Interviewer: The binder covers an exposed strand of RuvC, the bacterial enzyme that cuts Holliday junctions, along with the helices and a loop beside it.

The target sequence is: MRILGIDPGLRVTGFGVIDVSGHQLAYVASGVIKTPTADLPTRLGTIYDGVSTLIREHTPDQAAIEKVFVNVNPQSTLLLGQARGAAICGLVSGGLPVAEYTALQLKQAVVGYGRATKEQMQEMVARLLSLSGRPGTDAADALGMAICHAHGGNTLNTLGGIAPALAKKGLRVRRGRLVG

The starting minibinder, 69 residues long, is: MSLEERAAEYFRRGLEDLERGERVNLEEFREHLAAVDPDPPTRSPRPNIVHYPTSEQLRRHARRYLAAQ

Structure prediction before any mutation:
């Protein structure tokens, strides 16, 4: 199964592609979609087209994207929501089921708790996918979304250490069920 | 010191880091290669879509660049 993860952003949208085979995660690709210095409709169109191009190139089976939550900066949240909307439209138009995860779910799935720095996220993504290089922040978050989806969105740490033992054996828990 | 000499030293250090099992910043390494190599190691199906290279691609392209210097 191939998962496309998206970290939306108006200037830079991160992407990550992984293969899930049994209990193993394998890196396929990562990088970014950059938008031009242009008006908003052109930038949103660039995100849409970029996502559509990635779907054609990598032929993913499912997609994962971060939920956007209004916080301290409502104006920047609005622009991010528009960029996210363009990315979602590209994913849906490409025929992909789209799963959404919070930043907390991402951090818990990748690092095991919610206090991850950007550097910790980059390092853990590289470790989980056996990369010799460290992806850029946007691509690391996008790869993290795909990893989060591969884990079924469940936290590994809240299972009292059972999840790390299951991961060592290539087993995972999904919606309270053991998956192989 | 020329741009080529600075790039060559950067790539030698990057190859040494990869050999030691140290993690290299993929975006930074790709940017240095793109600045000096007209055929960079990553595919770009569109100018605005940037794929990060794998460690194997980095090693192959950096070695090719250094050998051509």
């Amino acid at each position: 199964m191939r998962i496309l993860g998206i970290d939306p952003g108006l200037r830079v949208t991160g992407f990550g592609v992984i293969d899930v085979s049994g209990h193993q995660l394998a890196y396929v690709a990562s990088g970014v979609i950059k938008t031009p210095t242009a008006d908003l409709p052109t930038r949103l169109g660039t995100i849409y087209d970029g996502v559509s191009t990635l779907i054609r190139e990598h032929t993913p089976d499912q997609a994962a994207i971060e939920k956007v939550f209004v916080n301290v900066n409502p104006q920047s949240t609005l622009l991010l929501g528009q960029a996210r909307g363009a990315a979602i439209c590209g994913l849906v138009s490409g025929g992909l089921p789209v799963a959404e995860y919070t930043a907390l779910q991402l951090k818990q799935a990748v690092v095991g708790y919610g206090r991850a720095t950007k550097e910790q996220m980059q390092e853990m993504v590289a470790r989980l996918l056996s990369l010799s290089g460290r992806p850029g922040t946007d691509a690391a978050d996008a790869l993290g979304m795909a990893i989060c989806h591969a884990h079924g969105g469940n936290t590994l740490n809240t299972l009292g250490g059972i999840a790390p033992a299951l991961a060592k054996k290539g087993l995972r828990v999904r919606r309270g069920r053991l998956v192989g | 010191m020329s741009l080529e000499e600075r790039a060559a030293e950067y790539f030698r250090r990057g190859l040494e880091d990869l050999e030691r099992g140290e993690r290299v910043n993929l975006e930074e390494f790709r940017e240095h290669l793109a600045a000096v190599d007209p055929d960079p190691p990553t595919r770009s199906p569109r100018p605005n879509i940037v794929h990060y290279p794998t460690s194997e691609q980095l090693r192959r392209h950096a070695r090719r660049y250094l050998a051509a210097q």

How do they fit together?

Designer: Every structure and binding outcome here is computed, and nothing is measured. Binder residues N48, V50 and Y52 form backbone hydrogen bonds with target K34, V32 and S30, pairing along the strand. Binder R23, V24 and L26 follow the target loop from L131 to P135.

Interviewer: Does R23V increase binding, decrease it or leave it unchanged?

Designer: It decreases predicted binding. Binder R23 forms a salt bridge with target E123, lies against A126 and S132, and hydrogen-bonds to the L131 backbone. The variant cannot be placed reliably, but valine has neither the reach nor the polar tip for those bonds, which probably explains the loss.

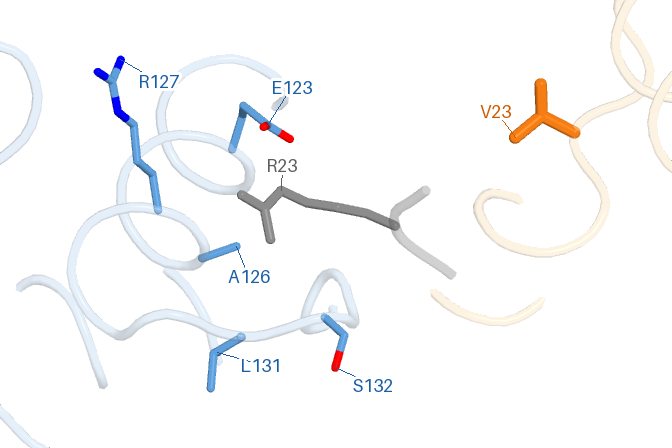
R23V laid onto the earlier pose, with the old side chain gray, the new one orange, and target E123, A126, R127, L131 and S132 blue. In every panel, a dashed line is a polar contact in that particular model; some don't hold up in repeat predictions, and the text doesn't count them.

Interviewer: Does T54S give the target a stronger partner than the starting design?

Designer: No, an equivalent one is predicted. Binder T54 only grazes target Y27, so its methyl group may contribute little, although the variant's placement is uncertain.

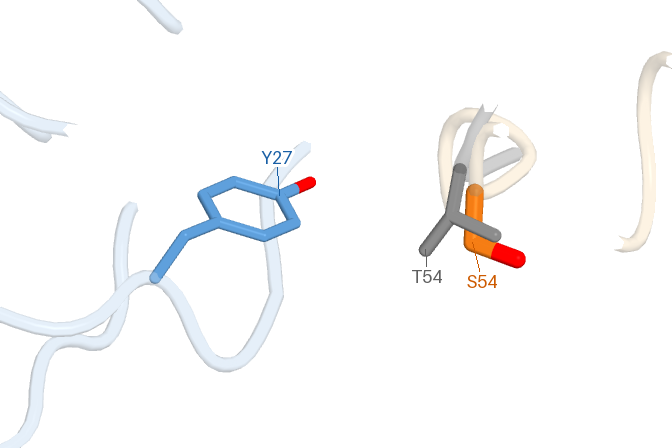
T54S with target Y27.

Interviewer: Is L26G worth pursuing for binding?

Designer: No, it is expected to bind worse. Binder L26 rests against target G133, R134 and P135 and shares a backbone hydrogen bond with R134. The variant's pose is unresolved, but glycine removes the nonpolar side chain and tends to loosen helices, and either could hurt.

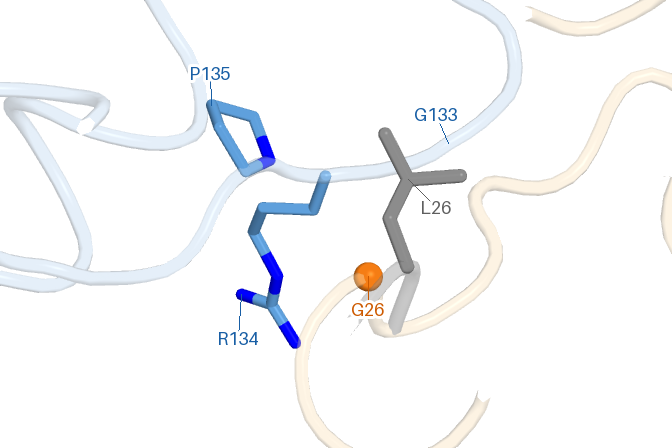
L26G with target G133, R134 and P135.

Interviewer: Does N25G+Y52I make the binder stick better?

Designer: No, it makes predicted binding worse. Binder N25 only brushes target R134, while binder Y52 spreads across target S30, G31, P135 and A139. Isoleucine may cover that patch less well than a flat ring, and glycine may slacken the loop. With paired mutations and no dependable pose, neither can be singled out.

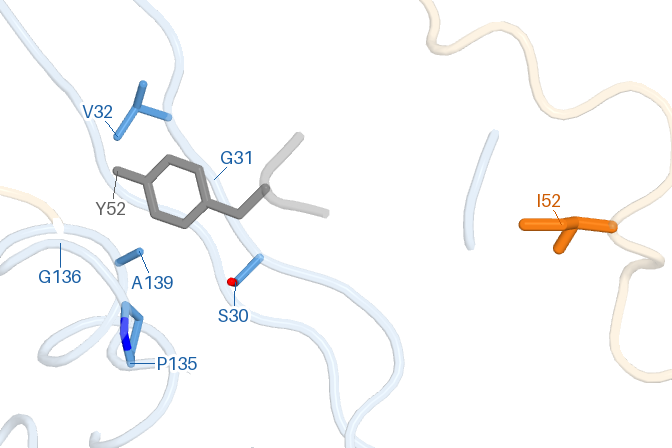
Y52I laid onto the earlier pose, with target S30, G31, P135 and A139.

Interviewer: Is binding better after R43K, or not?

Designer: Not better; it is computed to be about the same. Binder R43 makes marginal contact with target E57, and lysine keeps the charge without any lasting contact. There seems little to lose here. The starting design remains the best design so far.

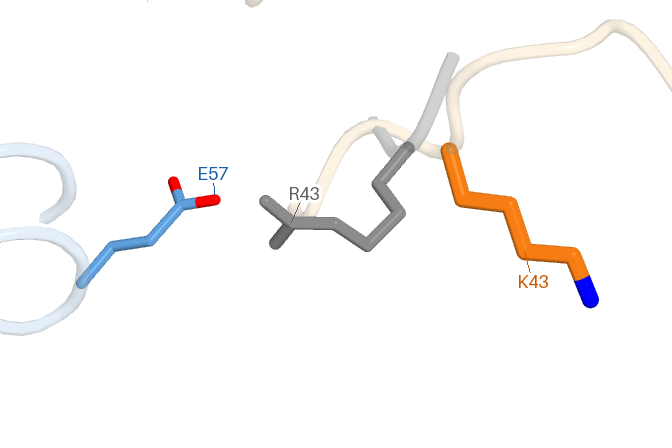
R43K with target E57.

Interviewer: If R46D were built, would it beat that design?

Designer: Most likely, yes, by the prediction. Binder R46 sits in a loop near target R56, positive beside positive. Aspartate removes that pairing and settles against target T53. Elsewhere, binder S44 gains a hydrogen bond to target E57, binder N48 meets target T46, and binder R23 reaches target G133. Easing the repulsion may help the loop seat itself. R46D is carried forward.

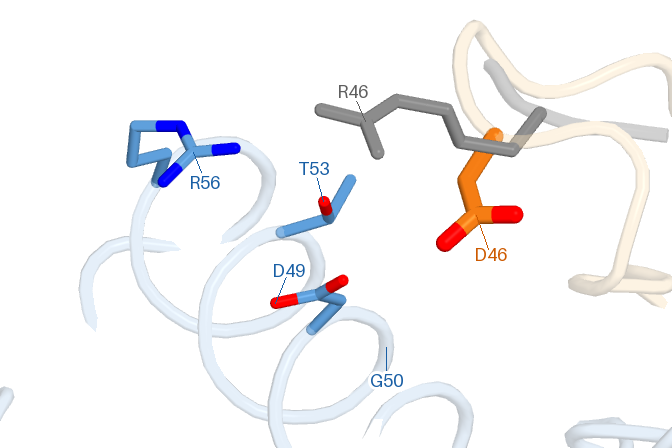
R46D with target D49, G50, T53 and R56.

Interviewer: How would you classify the effect of adding T54L?

Designer: Predicted binding is greatly decreased. Binder T54 now leans on target Y27, whereas the leucine variant has no trustworthy placement. Since serine is tolerated in the earlier round, this loop position may need something small or polar.

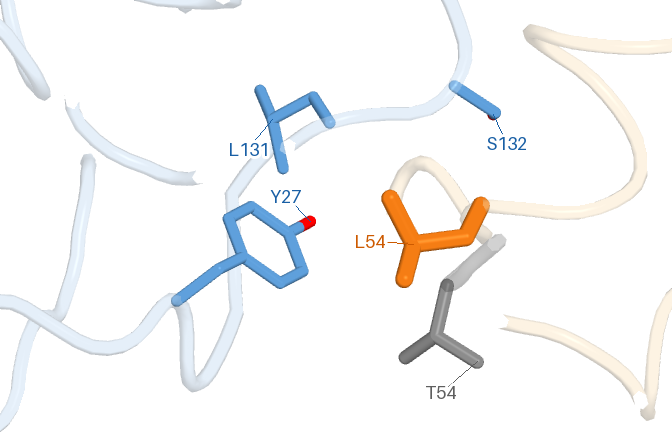
T54L with target Y27, L131 and S132.

Interviewer: Does E22K make a stronger partner than the best design so far?

Designer: No, it is modelled as an equivalent one. Glutamate and lysine both just skim target S132, which suggests that the sign of the charge matters little at this binder loop position.

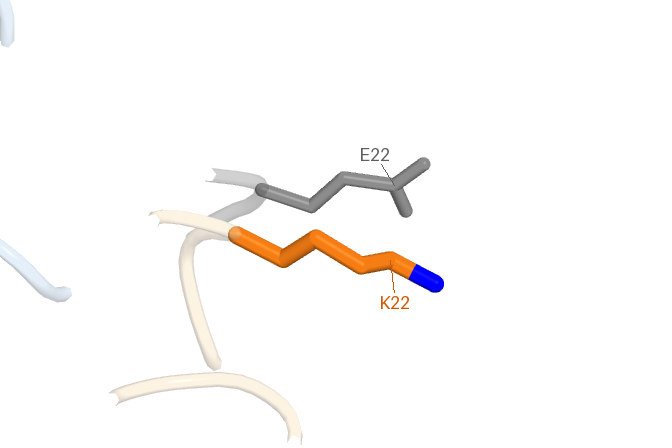
E22K, with no target residue close enough to be drawn.

Interviewer: Is the S55T variant worth pursuing?

Designer: Not for binding, which is predicted to be unchanged. S55, in the binder's third helix, touches target S132 and hydrogen-bonds to its backbone. Threonine keeps the touch but loses the bond, so either that bond is worth little or the added methyl compensates.

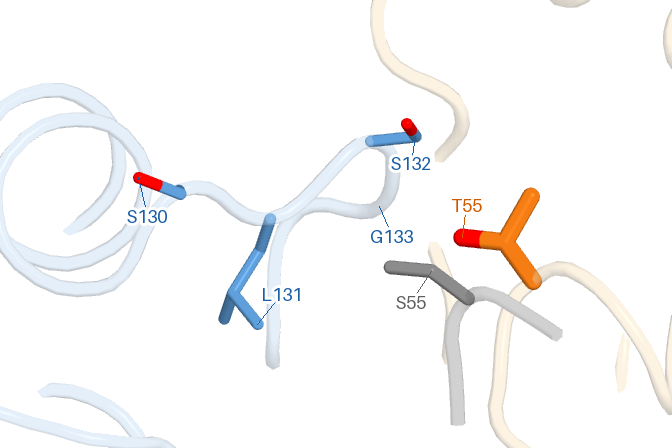
S55T with target S130, L131, S132 and G133.

Interviewer: Does E22F help the binder hold on to the target?

Designer: No, it makes predicted binding far worse. Binder E22 hardly meets target S132, and the variant's position is unclear, so the contacts don't explain the drop. Given that lysine is tolerated, the loop may need a flexible, polar side chain here.

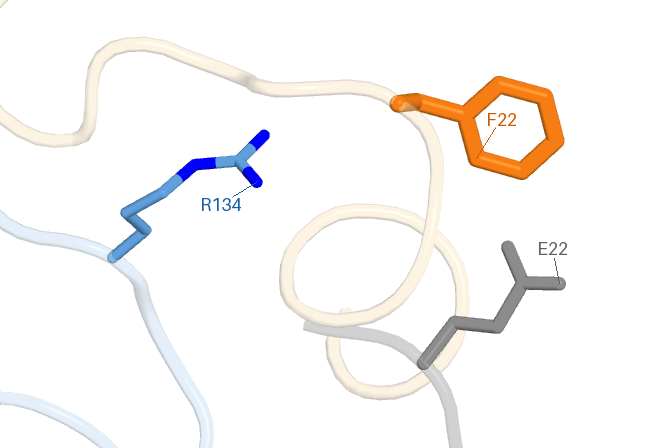
E22F laid onto the earlier pose, with target R134.

Interviewer: After I49Y, is binding better or not?

Designer: It is computed to be much worse. I49, on the binder's strand, nestles among target F15, G50, T53 and L54, a largely nonpolar pocket between strand and helix. No reliable pose emerges with tyrosine, whose long ring and hydroxyl probably fit that space poorly.

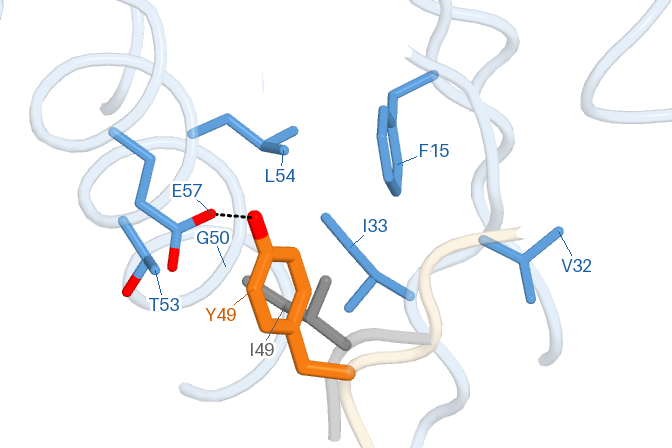
I49Y with target F15, G50, T53 and L54.

Interviewer: Would a P45A variant outdo the best design so far?

Designer: Probably not; they are predicted to be even. Binder P45 lies against target E57, and alanine makes a backbone hydrogen bond to that residue instead. Replacing proline frees a backbone NH, so one modest contact may substitute for another.

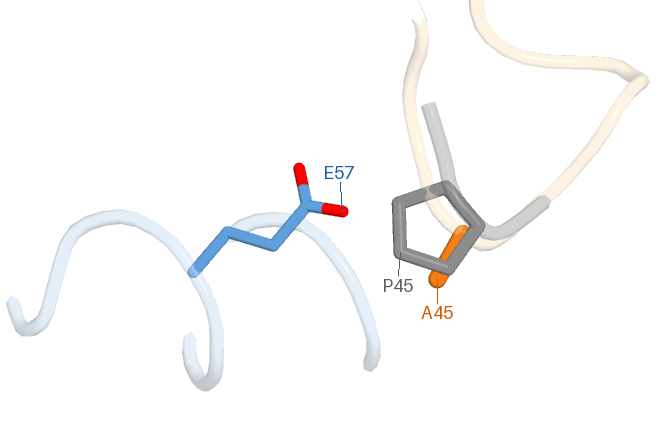
P45A with target E57.

Interviewer: And P45R: increased, decreased or unchanged?

Designer: Unchanged, in the prediction. Arginine also trades proline's contact for a backbone hydrogen bond to target E57, while bringing positive charge near target R56. That has no evident net cost, so a nearby like charge is not always decisive.

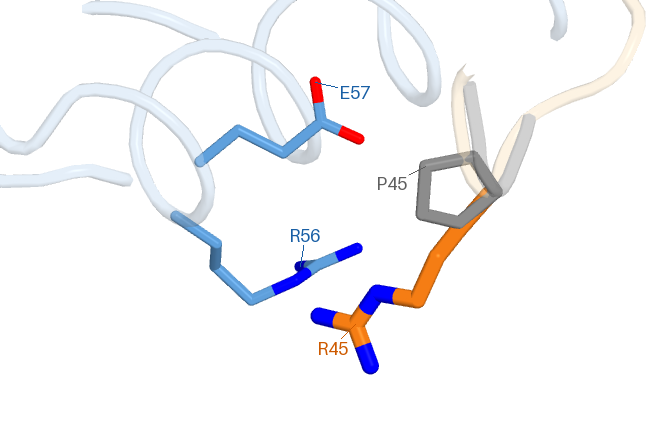
P45R with target R56 and E57.

Interviewer: Does S55N give the target a stronger partner?

Designer: Yes, a far stronger one is predicted. Binder S55 bonds to the backbone of target S132. Asparagine bonds to the backbones of both S130 and S132 and fits against L131 as well as S132. Its longer amide side chain seems to span a stretch of target loop that serine and threonine cannot. S55N joins R46D in the best design so far.

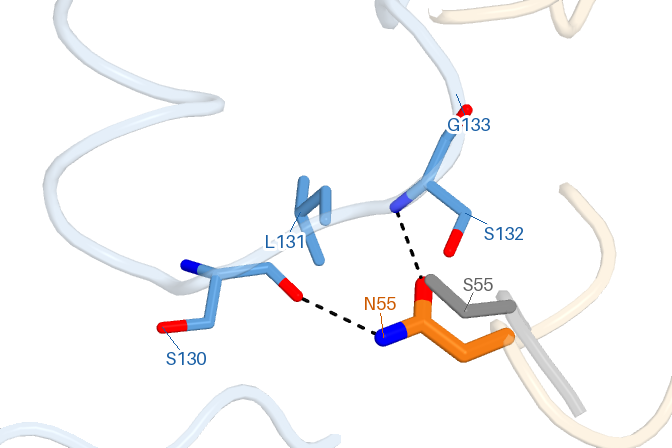
S55N with target S130, L131, S132 and G133.

Interviewer: Is N25D+V50L worth taking further for binding?

Designer: Yes, it is expected to bind better. Where binder N25 only brushes target R134, aspartate forms a salt bridge. Binder L50 keeps valine's backbone pairing and side-chain contact with target V32 and extends to K34. Binder Y52 also gains a hydrogen bond to the target G136 backbone. Charge pairing and longer nonpolar reach could both help, but this round cannot separate them. Both mutations are kept.

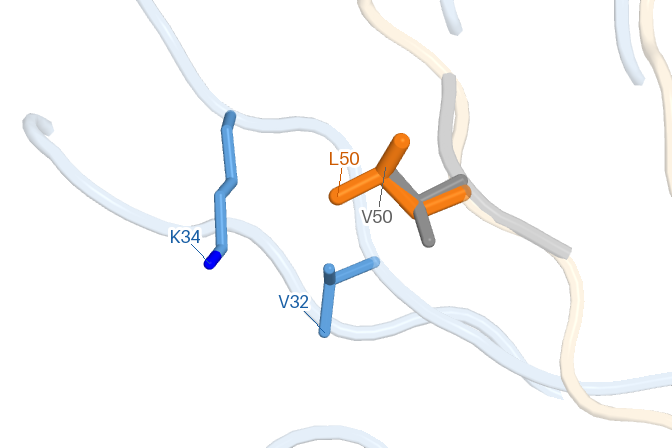
V50L with target V32 and K34.

Interviewer: Does H61Y make that design stick better?

Designer: No, modelled binding gets worse. Neither histidine nor tyrosine at this site in the binder's third helix stays in contact with the target, so the contacts offer no explanation.

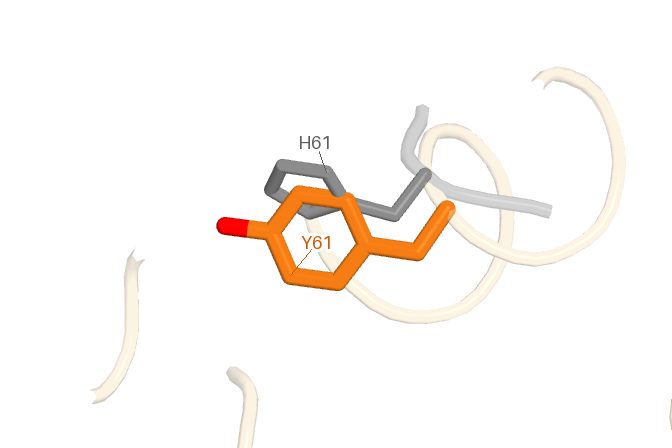
H61Y, with no target residue near enough to be drawn.

Interviewer: Is binding any better with R6E?

Designer: No, it is predicted to stay about level. Neither residue engages the target from this spot in the binder's first helix, which plausibly makes the charge reversal harmless.

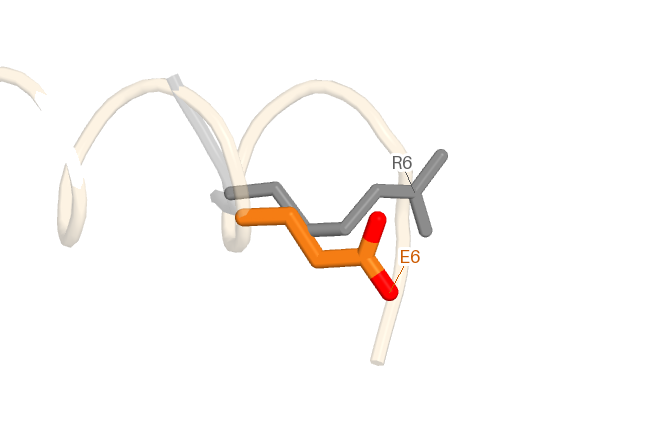
R6E, with no target residue close enough to appear.

Interviewer: Assuming L26G+H51Y were built, would it beat the best design so far?

Designer: Probably not; it is predicted to fall far short. Binder G26 keeps the backbone bond to target R134 but loses leucine's fit against G133, R134 and P135. Binder Y51 retains histidine's contact with target F15 and hydrogen bonds to E57 and H58, and additionally presses against A29 and H58. Elsewhere, binder E27 loses its salt bridge to target K34, and binder R23 and Y52 lose their packing against target G133 and S30, respectively. L26G hurts on its own in the earlier round, so it probably contributes, while the share of H51Y is unknown.

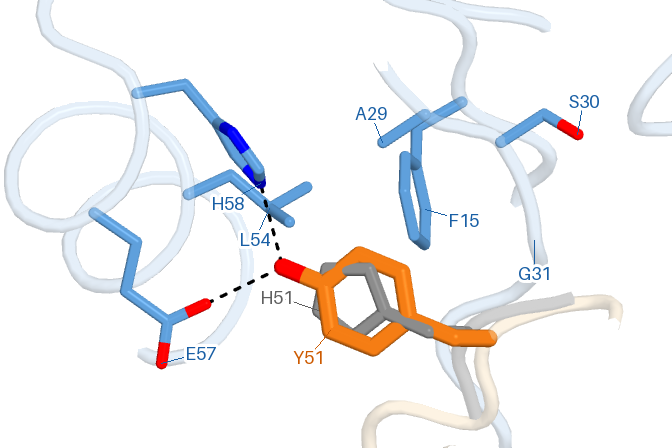
H51Y with target F15, A29, E57 and H58.

Interviewer: Which design comes out best overall?

Designer: The one carrying N25D+R46D+V50L+S55N. It is predicted to bind far better than the start, and its interface is modelled with confidence.

Its sequence is: MSLEERAAEYFRRGLEDLERGERVDLEEFREHLAAVDPDPPTRSPDPNILHYPTNEQLRRHARRYLAAQ

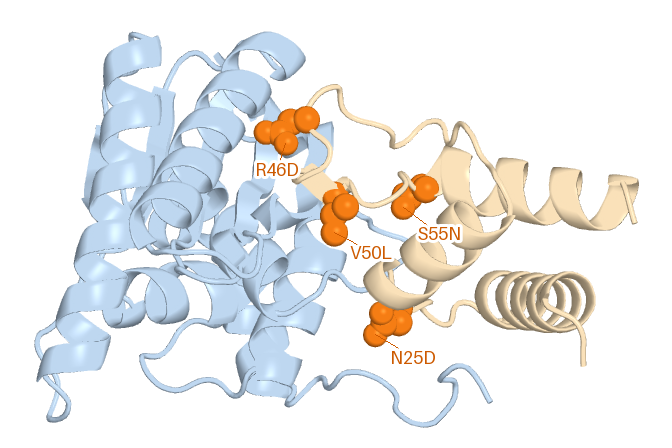
The whole final complex, with the target pale blue, the binder pale orange, and the side chains that differ from the start as orange spheres.

Interviewer: What does this target want from a binder?

Designer: The predictions favor backbone pairing along the target strand from S30 to K34, together with a close fit to its loop from S130 to G136. Along the strand, the binder does best with a compact nonpolar I49 in the pocket by target F15, an aliphatic L50 over target V32, a hydrogen-bonding H51 and an aromatic Y52, though the evidence for the last three comes from contacts and paired mutations.

Around the target loop, they favor a long, positive binder R23 reaching target E123, a nonpolar binder L26 against target P135, and especially an amide at binder position 55 to bond with the target backbone. Aspartate suits binder position 46, near target R56, and possibly position 25, opposite target R134.

On the binder, they argue against valine at 23, glycine at 26, and tyrosine at 49 or 61. They also disfavor bulky nonpolar residues at 22 and 54, which make little contact yet appear to need a polar side chain at the first and a small or polar one at the second.